# Minibinder design against a putative PIN family toxin

The target is a putative toxin-antitoxin system toxin component of the PIN family, from unclassified Candidatus Altiarchaeales.

Target sequence: MKIVVLDTNILISATFWDGNESKLIEKVEEENVVMVTSPEILDEFRRTLAKDRFPLTSEEIDDTVSRMSLLAMIIHPQTKVNVVKDDLEDNKFLECALDAGADFIVSGDRHLLDLKIFKGIKIVKCKKFLEIFGN

Starting binder sequence: MSEELYKLLGKKGVEAQIKRLERFSKMLFELVEKAKKEGVTEEDADEIRKHFRLIGLPEAGYEELIKELRK

Modelled complex:
């Protein structure tokens, strides 16, 4: 069983565009990989969807967050992590992944990607994840 | 499941989480039964630990279970 945590931009990309991110979500829908998330990650996803560059109504935002949350196992991280100093908001992905025992964090964020591996958790771009998992 | 999770997920989201918890609990039971019959490998121990973490069981429970399986 492979467990993955997705950063907010991966969730956004999977929502709006056909590409590697939506292909990853298809694997989650097929139950081929387990996506784990947290209330803190879902809250950032909601706030990002509310930005003016996404012309969504409040109802459309709620439906989008609900649909994505239905695909994930929701946990409440108990461990606090202060590893990413340059962007403290990024530590929530590490906290979620650590407490879930995740195999991967999928991210396009340089601060997360520069860690490469965190406590046995591999931090990779979406294309790399699909190459590892799909083959 | 906390009131905060219900507020975030709604009824459908809570039902989906319960269904996943049921599925993962069944998989954990099957992993433990296999380990009782055949012995626990490192791969089996890792999979058992993943299921403990996903369904929210404490780490101390995992450690005690693995200790018993290795006897």
């Amino acid at each position: 069983m492979k467990i993955v945590v997705l950063d907010t931009n991966i969730l956004i990309s999977a929502t709006f565009w056909d590409g590697n991110e939506s292909k990853l979500i298809e694997k989650v829908e097929e139950e081929n990989v387990v996506m784990v998330t947290s209330p803190e990650i879902l809250d950032e996803f909601r706030r990002t969807l509310a930005k003016d560059r996404f012309p969504l109504t409040s109802e459309e935002i709620d439906d989008t967050v609900s649909r994505m949350s239905l695909l994930a196992m929701i946990i409440h991280p108990q461990t606090k992590v202060n590893v990413v100093k340059d962007d403290l908001e990024d530590n929530k992905f590490l906290e979620c992944a650590l407490d879930a025992g995740a195999d991967f964090i999928v991210s396009g964020d340089r601060h997360l990607l520069d860690l490469k591996i965190f406590k046995g958790i591999k931090i990779v771009k979406c294309k790399k994840f699909l190459e590892i998992f799909g083959n | 499941m906390s009131e905060e999770l219900y507020k975030l997920l709604g009824k459908k989201g809570v039902e989906a989480q319960i269904k996943r918890l049921e599925r993962f609990s069944k998989m954990l039971f099957e992993l433990v039964e296999k380990a009782k019959k055949e012995g626990v490998t490192e791969e089996d121990a890792d999979e058992i630990r993943k299921h403990f973490r996903l369904i929210g069981l404490p780490e101390a429970g995992y450690e005690e279970l693995i200790k018993e399986l290795r006897k």

All structures here are computed, and the effect of each change is inferred from a model's assessment of the interface rather than measured.

## The target's Ala72 to Ile74 loop

With Gln17Ser in helix 2, the binder is expected to be weaker than the starting design, which remains the running best. Gln17 hydrogen bonds to the backbone of target Ala72 and Ile74 and rests against Met73 and Ile74. With serine, the model cannot place the binder reliably. Serine can also hydrogen bond, but is probably too short to reach this loop.

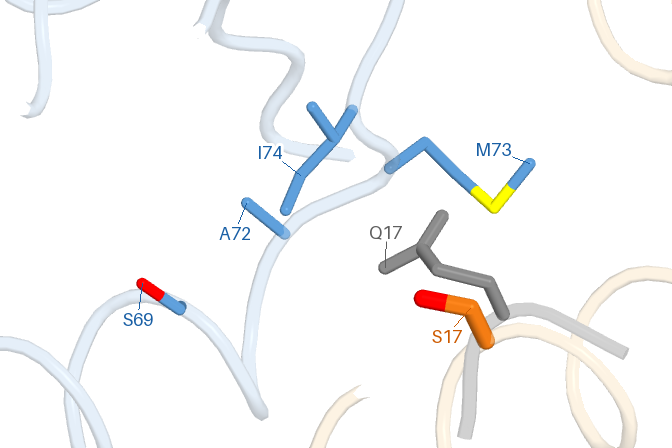
Gln17Ser beside target Ala72, Met73 and Ile74, with the old side chain gray, the new one orange and target residues blue. Dashes in these pictures mark polar contacts in a single prediction; the text follows the consensus of the predictions, so the two can differ.

Leu8Lys + Gln17Ser is also expected to give a weaker binder, and is not kept. Leu8, in helix 1, covers target Pro39 and Leu42, a greasy surface that seems a poor home for a charge. The placement is again uncertain, but Gln17Ser does that unaided, so the lysine's effect is unknown.

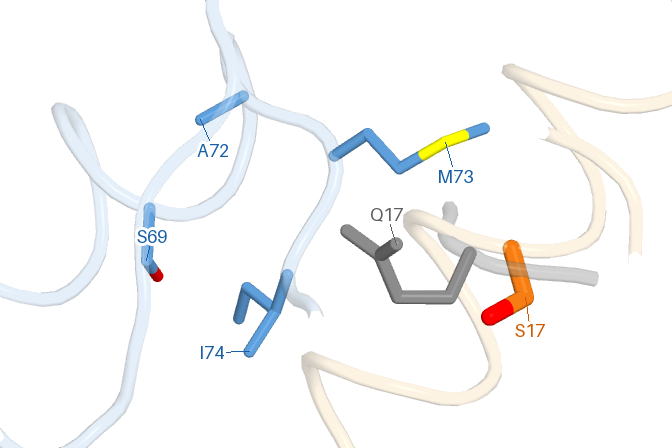
The Gln17Ser change of this pair, near target Ser69, Ala72, Met73 and Ile74.

## Helix 3 and the target's N-terminus

The variant Leu5Pro + Lys50Arg is expected to bind more weakly than the running best. Binder Leu5 lies against target Ile74. Binder Lys50 hydrogen bonds to the backbone of target Met1, touches Met1 and Ile3, and forms a salt bridge with Asp103. No dependable complex emerges. Proline could disturb helix 1 and arginine could fit poorly, but the two effects cannot be separated here.

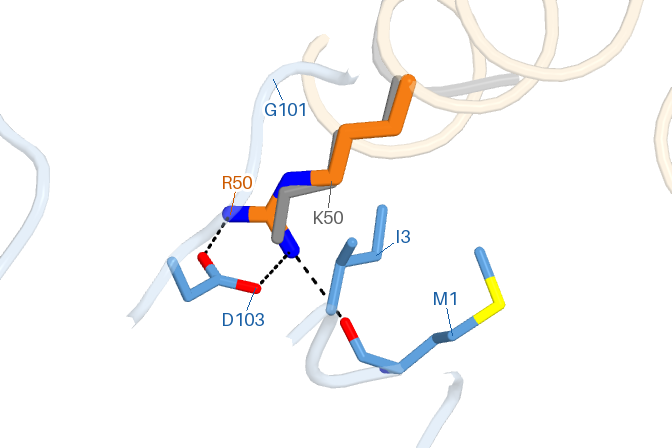
Lys50Arg with target Met1, Ile3, Gly101 and Asp103.

A weaker binder is expected from Leu54Phe. Leu54, in helix 3, nestles against target Met1 and Ile3, and replacing it leaves the binding mode unresolved. Both side chains are hydrophobic, so the likely problem is shape, with a rigid ring failing to fit where leucine does.

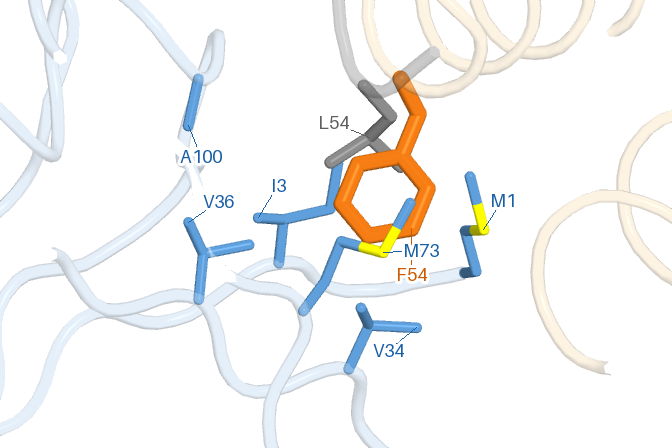
Leu54Phe among target Met1, Ile3, Val34, Val36, Met73 and Ala100.

Arg53Asn leaves the expected binding about the same, and the starting design stays the running best. Binder Arg53 lies across target Ala100 and Gly101, while asparagine reaches only Ala100. Binder Phe24 also loses touch with target Met1. Arginine's length and charge seem to add little here.

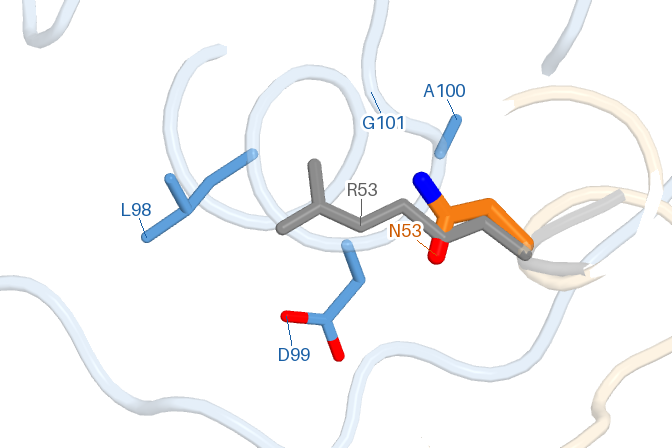
Arg53Asn next to target Asp99, Ala100 and Gly101.

## The middle of helix 2

Arg20Lys is expected to make a stronger binder and becomes the running best. Arginine hydrogen bonds to the backbone of target Leu70, Leu71 and Ala72, where a helix ends. Lysine keeps only the bond to Leu70, along with side-chain contact with Ala72 and Met73. Binder Lys12 gains contact with target Leu70, while binder Gln17 loses contact with Met73. The slimmer side chain may seat the helix better, though the contacts do not clearly explain the gain.

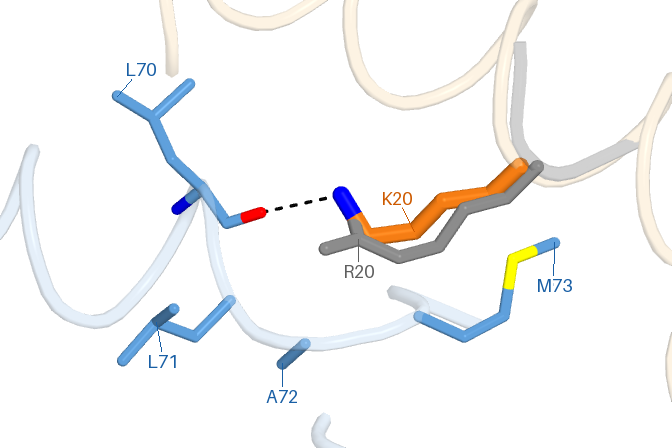
Arg20Lys against target Leu70, Leu71, Ala72 and Met73.

With Phe24Gln, the binder is expected to be about as strong as the running best, and the change is not adopted. The ring of Phe24 touches target Met1, Val34 and Met73, whereas glutamine retains only Met73. Binder Lys12 also parts from target Leu70. Although these neighbours are hydrophobic, an aromatic ring does not appear essential.

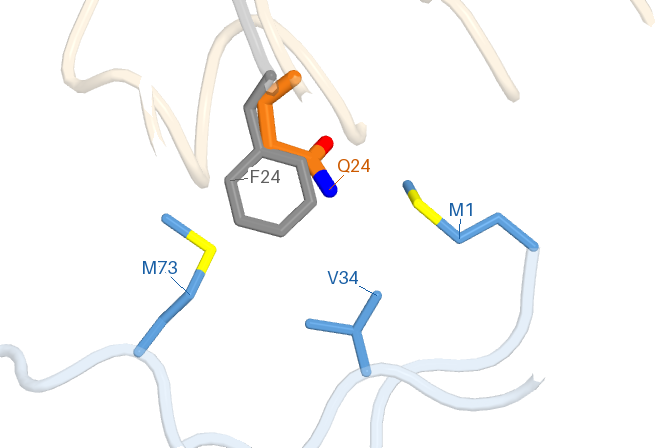
Phe24Gln near target Met1, Val34 and Met73.

## Around target Met1

Lys50Tyr is expected to produce a much weaker binder. Binder Lys50 sits close to the like-charged target Lys2, but it also bonds to the Met1 backbone and pairs with Asp103. With tyrosine, the model finds no trustworthy arrangement. Losing the salt bridge and adding a bulky ring probably outweigh any relief from repulsion.

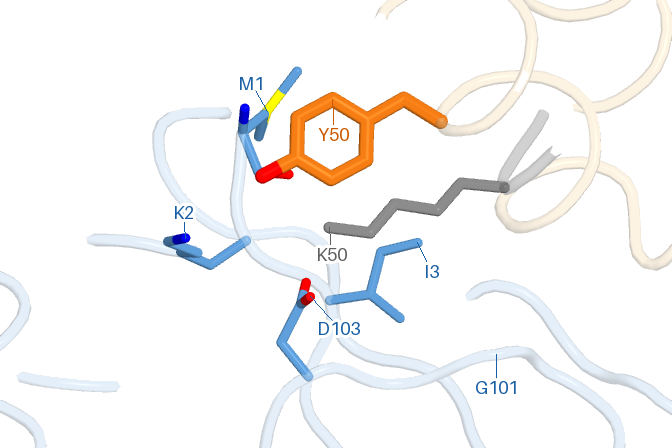
Lys50Tyr with target Met1, Lys2, Ile3 and Asp103.

Expected binding is essentially unchanged by Met27Leu, so methionine stays. Met27, in helix 2, only grazes target Met1, and leucine makes no lasting contact. Elsewhere, binder Leu54 picks up target Val34 and binder Lys12 loses target Leu70. The small effect fits a position on the rim of the interface.

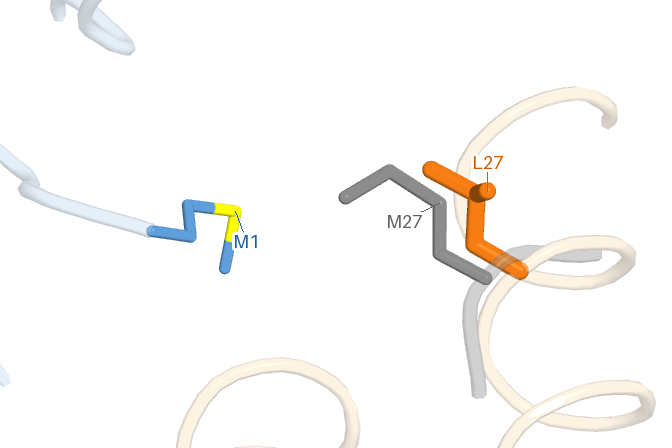
Met27Leu beside target Met1.

## Helices 1 and 2 along the target's Ser66 to Ile74 stretch

The variant Leu9Val is expected to be a stronger binder, and it takes over as the running best. Leu9 leans on target Ile74. Valine instead rests on Ser69, and its backbone hydrogen bonds to target Ser66. Binder Ala16 now meets target Leu70 as Lys12 lets go of it, and binder Gln17 adds a bond to the Ser69 backbone. The shorter side chain plausibly lets both binder helices settle against this target helix.

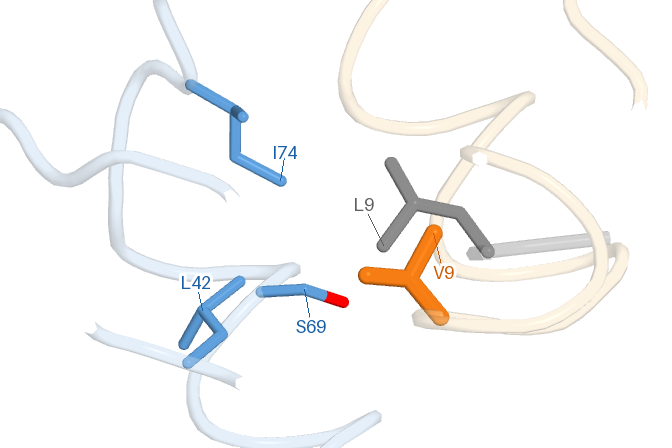
Leu9Val near target Leu42, Ser69 and Ile74.

Lys20Arg + Phe24Trp is expected to be a far weaker binder. In the running best, Lys20 bonds to the backbone of target Leu70, Phe24 touches target Val34, and both lie against Met73. The variant cannot be positioned with any certainty. Both changes add bulk to one face of helix 2, so crowding is plausible. Arginine was the less favorable residue earlier, but tryptophan's share is unknown.

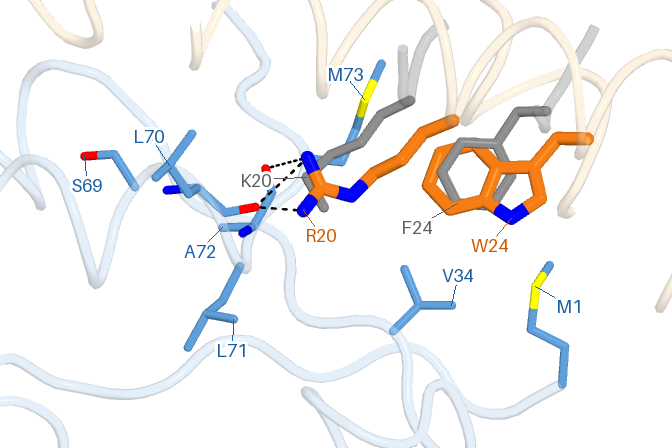
Lys20Arg + Phe24Trp with target Met1, Val34, Leu70, Ala72 and Met73.

A much weaker binder is likewise expected from Val9Asn + Glu47Ile. Binder Val9 contacts target Ser66 and Ser69, and Glu47, in helix 3, hydrogen bonds to the backbone of target Met1. The modelled complex becomes unreliable. Isoleucine's side chain cannot form that bond, and asparagine puts a polar group where valine fitted, so either change could be responsible.

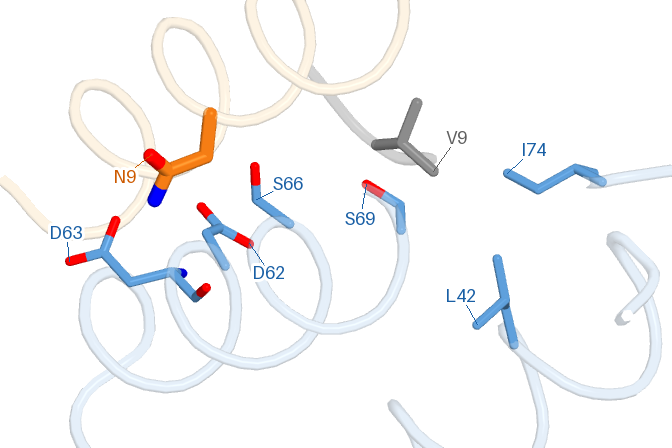
Val9Asn, laid onto the earlier design's pose, near target Leu42, Ser66, Ser69 and Ile74.

With Leu8Pro, the binder is expected to be far weaker. Leu8 covers target Pro39 and Leu42, and its backbone hydrogen bonds to target Arg46. The proline variant has no well-defined position on the target. Proline offers less hydrophobic reach and lacks the amide hydrogen that helices rely on, so it probably distorts this end of helix 1.

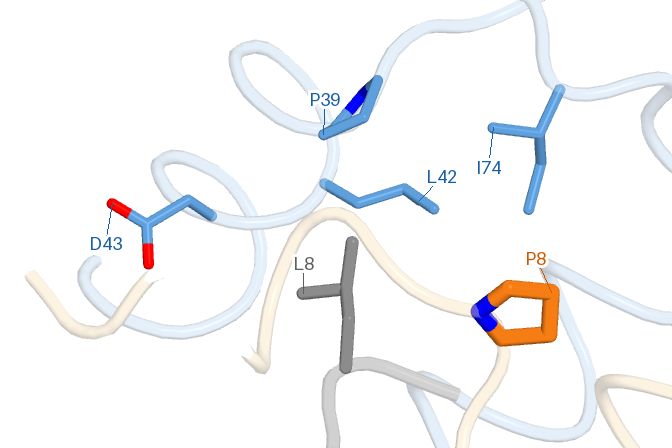
Leu8Pro, laid onto the earlier design's pose, beside target Pro39, Leu42, Asp43 and Ile74.

## Target Glu31

Arg23Lys, in helix 2, is expected to give a stronger binder and is carried forward. In the preceding running best, Arg23 only touches target Glu31, although it formed a salt bridge there in the starting design. Lysine restores that bridge. Both residues are positive, so the gain probably comes from how well the charge is positioned.

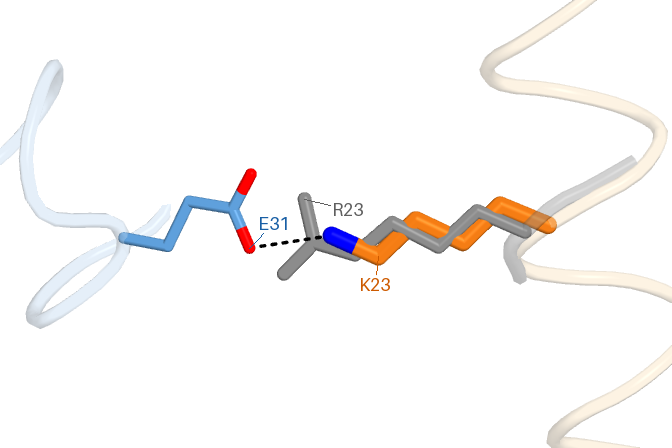
Arg23Lys facing target Glu31.

## The target's Ser69 to Ile74 stretch

Val9Leu, which returns the starting residue, is expected to make the binder much weaker. Leucine goes back to target Ile74 and gives up Ser66 and Ser69. Binder Ala16 loses target Leu70, binder Gln17 loses its bond to Ser69, and binder Leu54 trades target Ile3 for Met73. This largely undoes what valine brought, supporting the idea that position 9 influences how the whole binder sits.

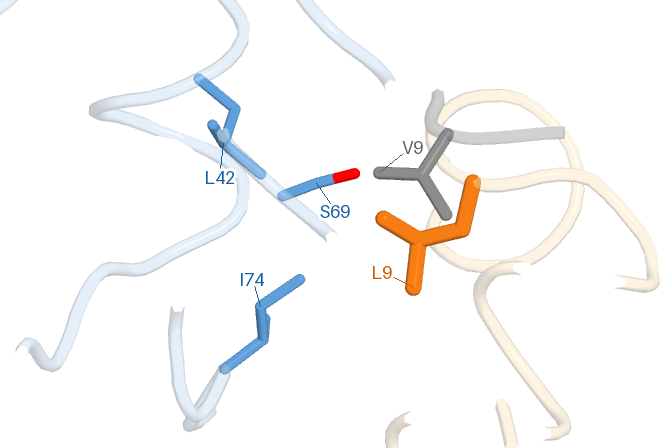
Val9Leu near target Leu42, Ser69 and Ile74.

The pair Lys20Leu + Phe24Leu is expected to yield a far weaker binder. Leu20 still touches target Met73 but loses Ala72 and the hydrogen bond to Leu70. Leu24 gives up target Val34 and only brushes Met1 and Met73, while binder Arg53 comes off target Ala100. Since position 24 tolerated glutamine, losing lysine's hydrogen bond is the likelier cause, though neither change is tested alone.

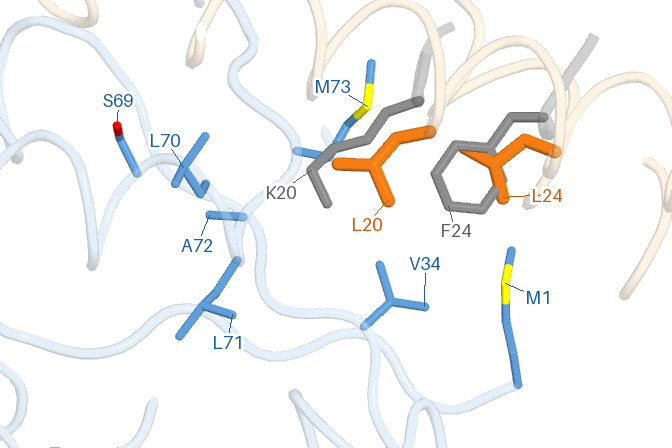
Lys20Leu + Phe24Leu with target Met1, Val34, Leu70, Ala72 and Met73.

## The rim and helix 4

Met27Gln + Glu63Lys is expected to be a stronger binder, and both changes enter the running best. Neither binder position 27 nor position 63, in helix 4, holds a steady contact with the target before or after. One change adds polarity and the other reverses a charge, but the contacts do not explain the gain, and neither can be credited alone.

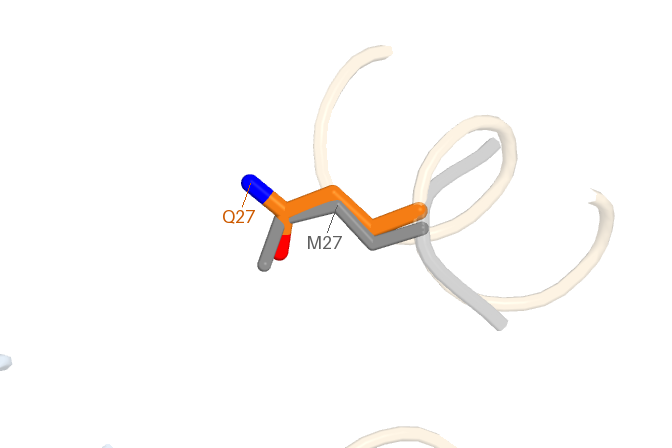
Met27Gln, with no target residue close enough to be drawn.

## Binder positions 50 and 51

With His51Tyr, the binder is expected to be neither stronger nor weaker, so histidine is retained. Either ring lies against target Met1. Binder Lys20 adds a hydrogen bond to the backbone of target Leu71, and binder Leu54 reaches target Val34, without evident benefit. The site seems to accept both rings.

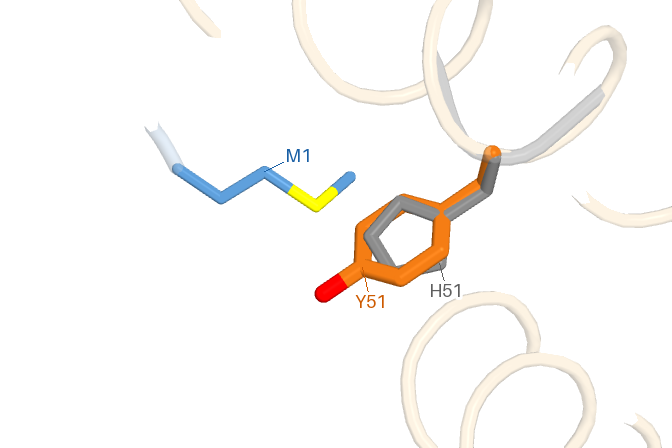
His51Tyr against target Met1.

Lys50Arg + His51Tyr is expected to be a weaker binder and is not kept. Tyr51 still touches target Met1. Arg50 preserves the bond to Met1 and the salt bridge with target Asp103, but loses Ile3. Binder Leu54 also leaves Ile3 for Met73, and binder Arg53 loses target Gly101. As His51Tyr alone is neutral, arginine is the probable cause, its broader tip perhaps nudging helix 3 off Ile3.

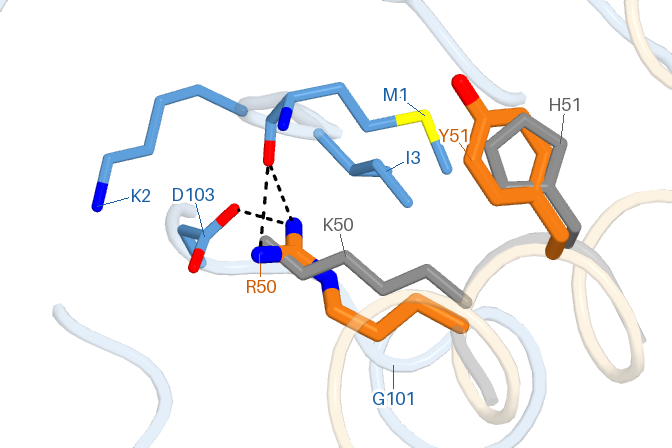
Lys50Arg + His51Tyr with target Met1, Lys2, Ile3, Gly101 and Asp103.

## The resulting design and what the target favors

The best design overall carries Leu9Val + Arg20Lys + Arg23Lys + Met27Gln + Glu63Lys. It is expected to be a much stronger binder than the starting design, and its interface is modelled with confidence.

Final binder sequence: MSEELYKLVGKKGVEAQIKKLEKFSKQLFELVEKAKKEGVTEEDADEIRKHFRLIGLPEAGYKELIKELRK

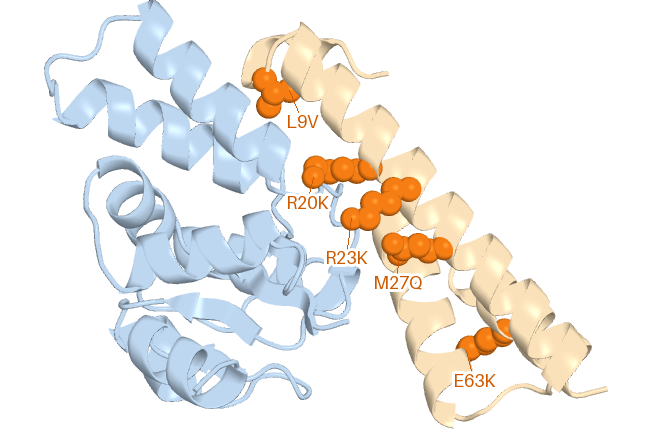
The final complex, with the target pale blue, the binder pale orange and side chains that differ from the start as orange spheres.

The predictions favor a binder that reaches the target's exposed backbone from Ser69 to Ile74 with long polar side chains, namely glutamine at binder position 17 and lysine at 20. Beside them, a compact valine at 9 suits target Ser66 and Ser69. Leucines at binder positions 5, 8 and 21 cover target Ile74, Pro39 and Met73 respectively, though Leu21 is never varied and Leu5 only in a pair.

At the target's N-terminus, the predictions favor lysine at binder position 50, linking Met1, Ile3 and Asp103, and leucine at 54, with Glu47 adding a backbone hydrogen bond. Lysine at 23 pairs with target Glu31. Binder positions 24, 27, 51 and 53 each tolerate a substitution.

The changes to avoid are proline in helix 1, a short side chain at 17, leucine at 9, and the aromatic rings tried at 50 and 54. Lysine is preferred to arginine at 20 and 23, and probably at 50, which suggests that this target rewards well-placed, slim side chains more than extra bulk.